User: A tryptophan sits on a helix in the target site, with a phenylalanine and an aspartate of the starting binder against it. The target is the L-amino acid N-acyltransferase YncA from Paenibacillus, or possibly one domain of it.

Target sequence: MIRRAEATDAEAIAQVHVASWQSTYRGIVPDIYLDNMSVERRVEYWGSILSKPLYEHELIVLEQQGQVVGFANGGPNRERKYRYDAEIYALYLLQRVQGQGYGKAMVHQLIESFSREGYRSMLVWALKDNPAVQFYERLGAKPIEQKEIMIGGIALMECALGWGDLTAAL

Starting minibinder, 80 residues: MVRFLIDFGGNNAFNEFDAAEMVYIIGKKMSDEELEEAYRELRRRLEEEEAKGENYVEIENAKAMLAIIEEILEERRARR

Modelled complex:
């Protein structure tokens, strides 16, 4: 079941966030960071997000058998030089629920919410080596830009992908 | 360690919370001299980006990192 997050979901979201980072970024982000990520600090972060007015953010969860197993977060585009109104800030699913159409359903829910709020377009940033790039492309996102970045002295690429017309993406 | 923190602050795939947590985890293992070097370089980058007014994510990441570095150094001075 996909539903809006509530303040009491902050701990569950934080746990999914940490677990998903550790599975997604192993071998990309240094182990010292991944192995020492704090669920408690992320509870504070997500609790802060949940206190914001609805028109400034969307935060949804995927719940199975009373357990939060995924979440997605989005809102206004952070980078004004790109001509996109909204942005997916985060989309994470526990590995065991991937590949079953839930990610698509969550993106569609964000698109529907953004469309109701007057957003016409959205983008997402992902590291090029993240499998999520192919997932977004399959959902109709088009490449916008690639940037070289440095993480731990290693050059990586990050990609922006976008939906130029949210009404066509539904 | 200094280069890692500086590089991390300059990307869009992560946000200001990720930047602050990176400093919290890794910066606590750095020497005062390493932290002071990172502070000076991040401050320089922040001033450059604020003058341009274009890289809001990098600006917010740098601000979050600087705040945590200041906290670590202040705590170390208080313990002496």
């Amino acid at each position: 079941m996909i539903r809006r997050a509530e303040a009491t979901d902050a701990e569950a979201i934080a746990q999914v966030h940490v677990a998903s980072w550790q599975s997604t970024y192993r071998g990309i982000v240094p182990d010292i960071y991944l192995d020492n990520m704090s669920v408690e600090r992320r509870v504070e972060y997500w609790g802060s997000i949940l206190s914001k007015p609805l028109y400034e953010h969307e935060l949804i969860v995927l719940e199975q058998q009373g357990q939060v197993v995924g979440f997605a977060n989005g809102g206004p585009n952070r980078e004004r030089k790109y001509r996109y109104d909204a942005e997916i800030y985060a989309l994470y699913l526990l590995q065991r629920v991937q590949g079953q159409g839930y990610g698509k359903a969550m993106v569609h829910q964000l698109i529907e919410s953004f469309s109701r709020e007057g957003y016409r377009s959205m983008l997402v940033w992902a590291l090029k080596d993240n499998p999520a790039v192919q997932f977004y492309e399959r959902l109709g996102a088009k490449p916008i830009e690639q940037k070289e970045i440095m993480i731990g002295g290693i050059a990586l690429m990050e990609c922006a992908l976008g939906w130029g017309d949210l009404t066509a993406a539904l | 360690m200094v280069r890692f923190l500086i590089d991390f602050g300059g990307n869009n795939a992560f946000n200001e919370f990720d930047a602050a947590e990176m400093v919290y985890i890794i910066g606590k293992k750095m020497s005062d001299e390493e932290l002071e070097e990172a502070y000076r370089e991040l401050r320089r980058r922040l001033e450059e980006e604020e003058a341009k007014g274009e890289n809001y994510v990098e600006i917010e990441n740098a601000k979050a990192m600087l705040a945590i570095i200041e906290e670590i150094l202040e705590e170390r001075r208080a313990r002496r």

How should I read the comparisons?

Reply: All structures and binding outcomes here come from computation, not measurement. Each candidate makes substitutions in the running best binder, initially the starting design, and is compared with it.

User: What happens with E21A and E54Y together?

Reply: The candidate ranks far lower and is dropped. Binder E21, in helix 2, hydrogen-bonds to target Y33 and the S38 backbone and forms a salt bridge with R42, while loop residue E54 only grazes target E79. Alanine cannot make those polar bonds, a plausible cause, but the substitutions come together and the variant has no reliable placement to inspect.

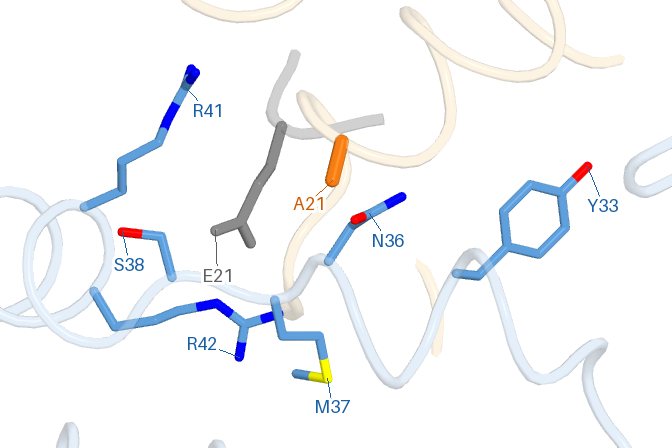
E21A near target Y33, S38, R41 and R42, with the old side chain gray, the new one orange and target residues blue. Only one of the repeated predictions is pictured each time, with dashes for its possible hydrogen bonds; the description keeps to bonds found in a majority of the models.

User: And E21D with I26L?

Reply: The modelled interaction gets stronger, making this the running best. The shorter aspartate gives up the S38 bond, keeps Y33 and pairs with both target R41 and R42. Further along binder helix 2, I26 only brushes target I32, whereas leucine rests against Y33. Either change could account for the gain.

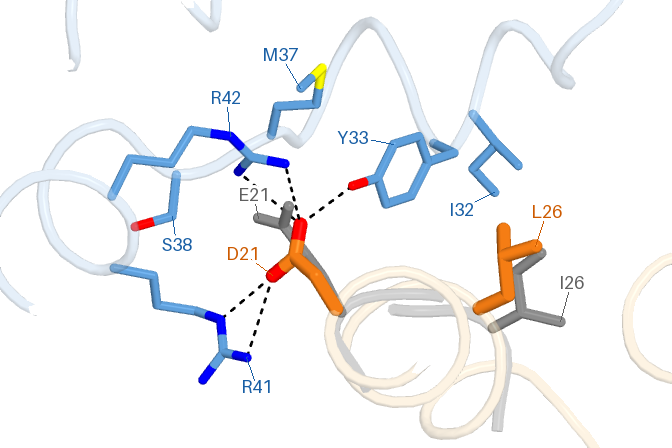
E21D and I26L with target I32, Y33, S38, R41 and R42.

User: What does K29L do?

Reply: It is computed to be favorable and is carried forward. Lysine and leucine at this helix 2 position both lie against target I32. The partner is unchanged, so the likely benefit is a fully nonpolar side chain meeting a nonpolar surface.

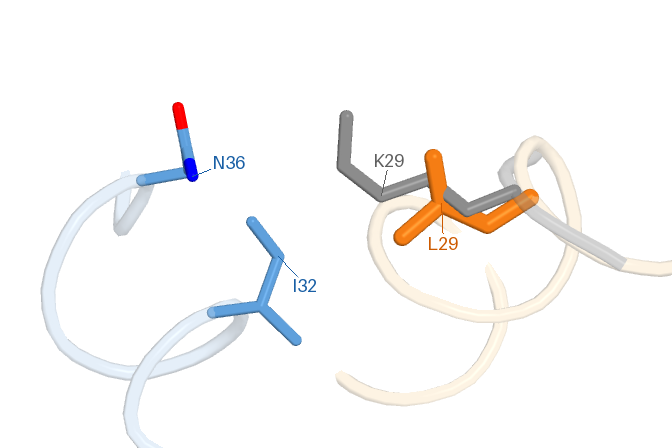
K29L beside target I32 and N36.

User: How about F4Q plus F17E?

Reply: This pair ranks much lower and is discarded. Binder F4, in helix 1, covers target V29, P30, I151 and G152, of which glutamine retains only G152. Binder F17, in helix 2, lies across target R41, R42 and Y45, and glutamate loses R42. Both swap an aromatic ring for a polar group, and this candidate cannot separate their effects.

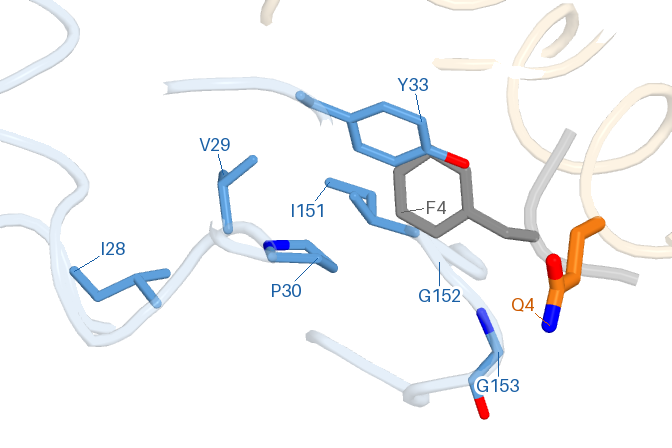
F4Q with target V29, P30, I151 and G152.

User: Then F17E alone?

Reply: The modelled interaction gets much weaker, so F17 stays. Glutamate still touches target R41 and Y45 and even forms a salt bridge with R41, but contact with R42 goes. A broad ring can lie along arginine side chains and against tyrosine, and the new charge pair apparently cannot replace that.

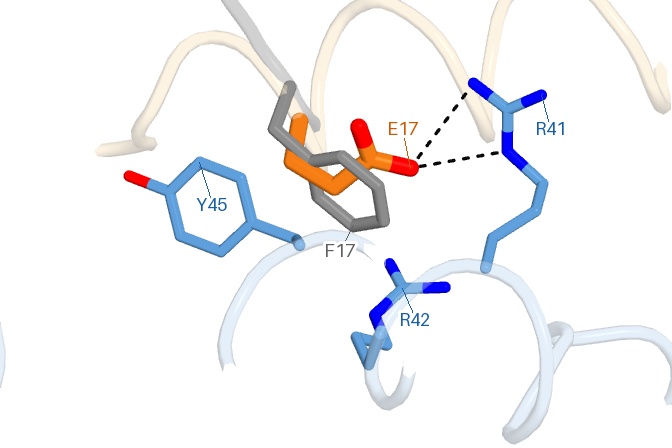
F17E among target R41, R42 and Y45.

User: And F4Q alone?

Reply: It too is computed to be strongly unfavorable and is rejected. Glutamine merely skims target M150, G152 and G153, leaving the V29, P30 and I151 patch that phenylalanine covers. Binder D7 also loses its contacts with target I151 and G152. The ring probably anchors helix 1 on this nonpolar surface.

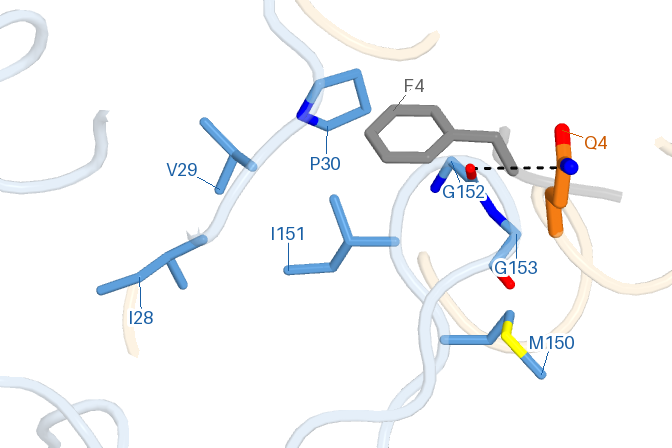
F4Q with target V29, P30, M150, I151, G152 and G153.

User: What about N11I?

Reply: It ranks higher and becomes the running best. This binder loop position touches target I149 before and after, and isoleucine is presumably a better hydrophobic match than a polar amide. Binder A13 also gains contact with target W125, although F4 and D7 lose their contacts with target G152.

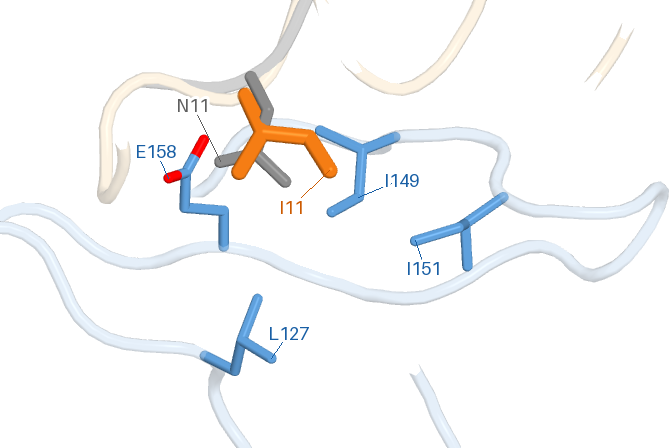
N11I with target L127, I149, I151 and E158.

User: How does G10N fare next door?

Reply: The modelled interaction gets far weaker, and glycine is kept. At the end of binder helix 1, the G10 backbone hydrogen-bonds to target K147. Asparagine loses that bond and makes only glancing contact with I149, while binder N15 loses its bond to target Y45. Glycine's small size or backbone freedom may be what lets this turn sit properly.

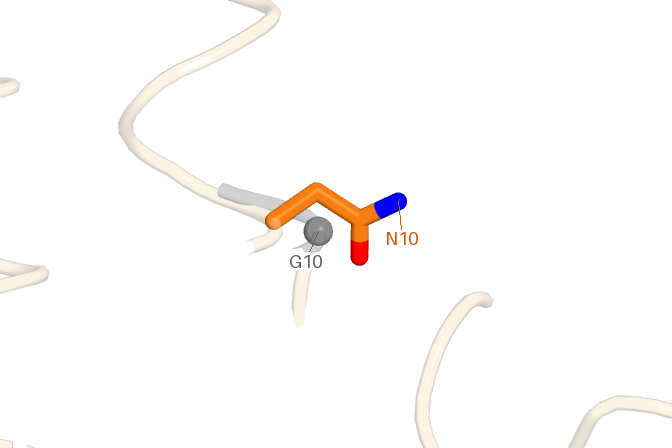
G10N, with no target residue close enough to be drawn.

User: What is the effect of E16P?

Reply: It is computed to be unfavorable and is left out. Neither residue, at the start of binder helix 2, has a steady target contact. Yet binder N15 loses its bond to target Y45, and binder I25 leaves target N36. Proline restricts the backbone, so it may shift its neighbors.

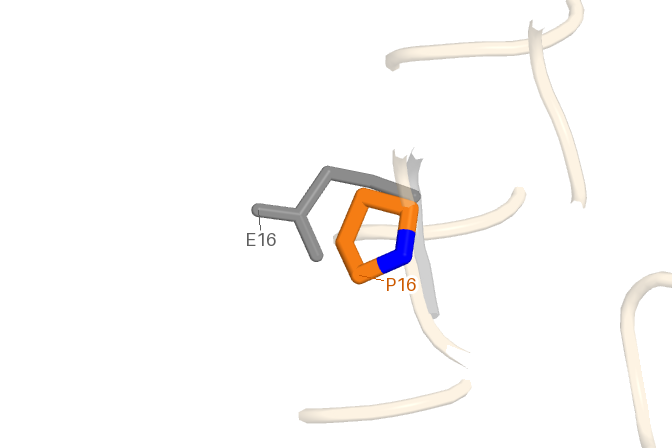
E16P, with no target residue near enough to appear.

User: Suppose F17E comes with Y56L?

Reply: That candidate ranks far lower and is not kept. Glutamate again pairs with target R41 and loses R42. In binder helix 4, the Y56 backbone bonds to target E79, whereas leucine contacts R78 and bonds to its backbone. Binder D21 also loses its hydrogen bond to target Y33. F17E alone is already costly in the predictions, so the leucine's share is unclear.

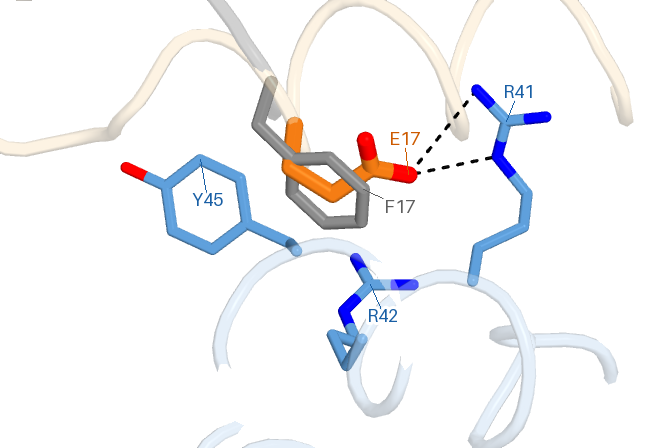
F17E with target R41, R42 and Y45.

User: What about R3I?

Reply: The modelled interaction gets much weaker, so arginine remains. Neither side chain at this helix 1 position steadily touches the target, but the helix appears to settle differently. Binder F4 leaves target P30 and I151, G10 loses target K147, and binder L5 and D7 form backbone bonds with target G152 and M150. The contacts do not reveal why it moves.

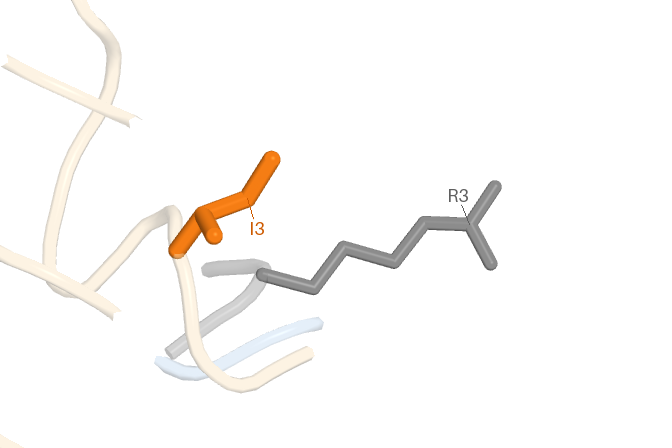
R3I, with the old binder laid onto the new pose and no target residue close enough to draw.

User: And I68T?

Reply: It ranks about level, and the running best is unchanged. This position in binder helix 4 has no lasting target contact with either residue, which fits its tolerance of a smaller, more polar side chain.

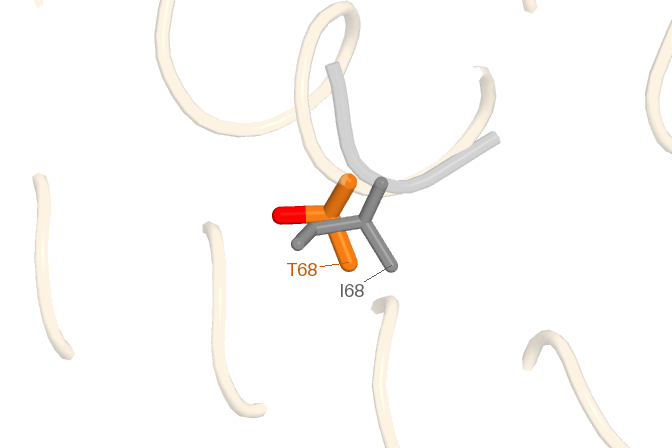
I68T, with no target residue within drawing range.

User: What do E16P and Y56L do together?

Reply: The combination is computed to be strongly unfavorable and is set aside. Proline, where glutamate has no steady contact, just reaches target R78. Leucine trades the backbone bond to target E79 for one to R78 and leans on R80. Binder N12 and F14 lose their backbone bonds to target R78, and binder V57 loses its bond to target E79. This suggests a rearranged grip on that target loop, though Y56L is never seen alone.

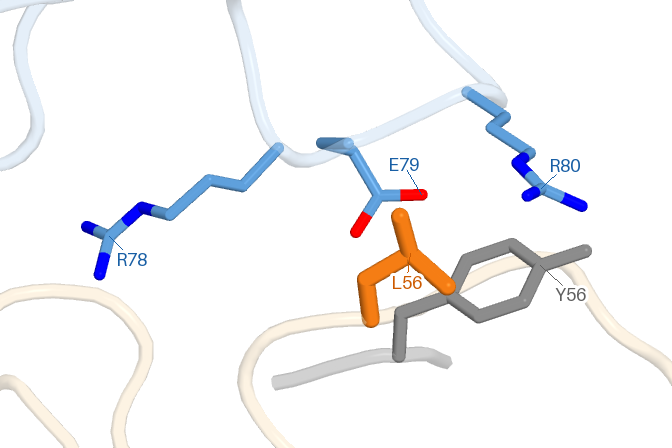
Y56L beside target R78, E79 and R80.

User: How does D21K compare?

Reply: It ranks far lower, and aspartate stays. Binder D21 hydrogen-bonds to target Y33 and forms salt bridges with R41 and R42. The lysine variant cannot be placed with confidence, so its contacts are unknown, but repulsion between its positive charge and those arginines is a reasonable inference.

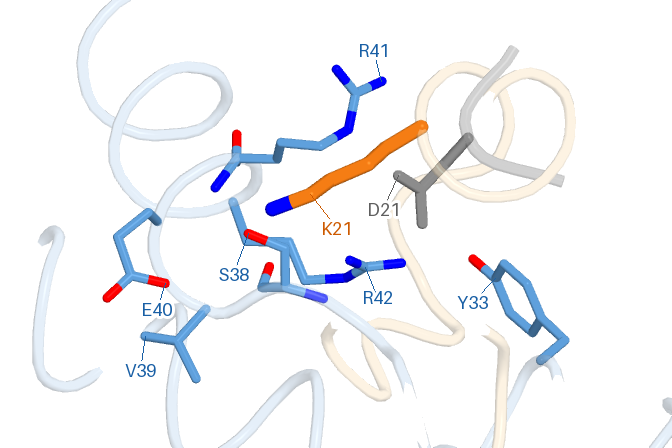
D21K laid onto the earlier design's pose, near target Y33, S38, R41 and R42.

User: And E54Q?

Reply: It is computed to be roughly neutral and is not adopted. Both side chains in this binder loop only graze target E79 and K81, so the charge seems to matter little here.

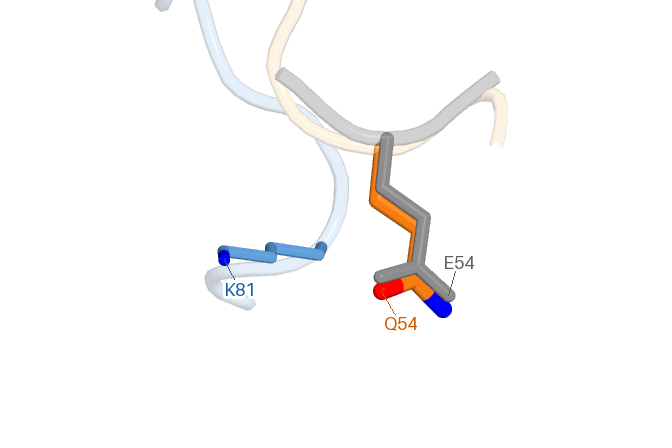
E54Q near target K81.

User: Which design is best overall?

Reply: The one carrying N11I, E21D, I26L and K29L. It ranks far higher than the start, and its interface is predicted with confidence.

Final sequence: MVRFLIDFGGINAFNEFDAADMVYILGKLMSDEELEEAYRELRRRLEEEEAKGENYVEIENAKAMLAIIEEILEERRARR

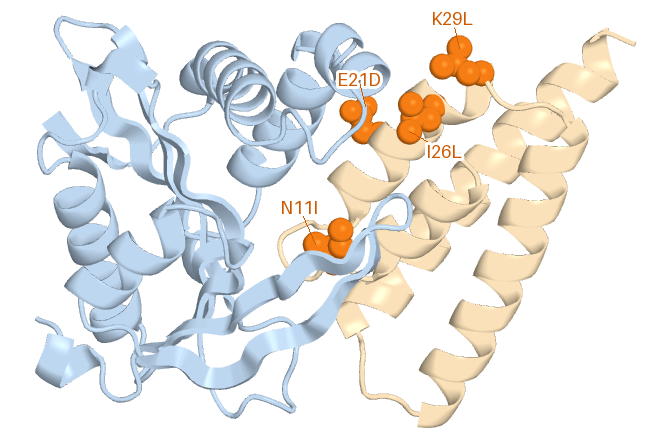
The whole final complex, with the target pale blue, the binder pale orange and side chains that differ from the start as orange spheres.

User: What does this target want from a binder?

Reply: The predictions favor phenylalanine at binder position 4, over target P30 and I151, and at 17, across target R41, R42 and Y45. They favor an acidic side chain at 21, beside those arginines and Y33, and aliphatic side chains at 11 and 29, against target I149 and I32. Leucine at 26 adds contact with Y33, though its benefit cannot be separated from that of aspartate at 21.

The modelled interface also has binder F14 and D18 against target W21, backbone bonds from the binder's N12 to F14 loop to target R78 and E158, and backbone bonds from binder positions 56 and 57 to target E79. Of these residues, only Y56 is varied.

The predictions favor keeping G10 and R3, and disfavor glutamine at 4, glutamate at 17, lysine at 21 and proline at 16. A new salt bridge need not repay a lost ring, and even a residue with no steady target contact can alter how the binder is predicted to sit.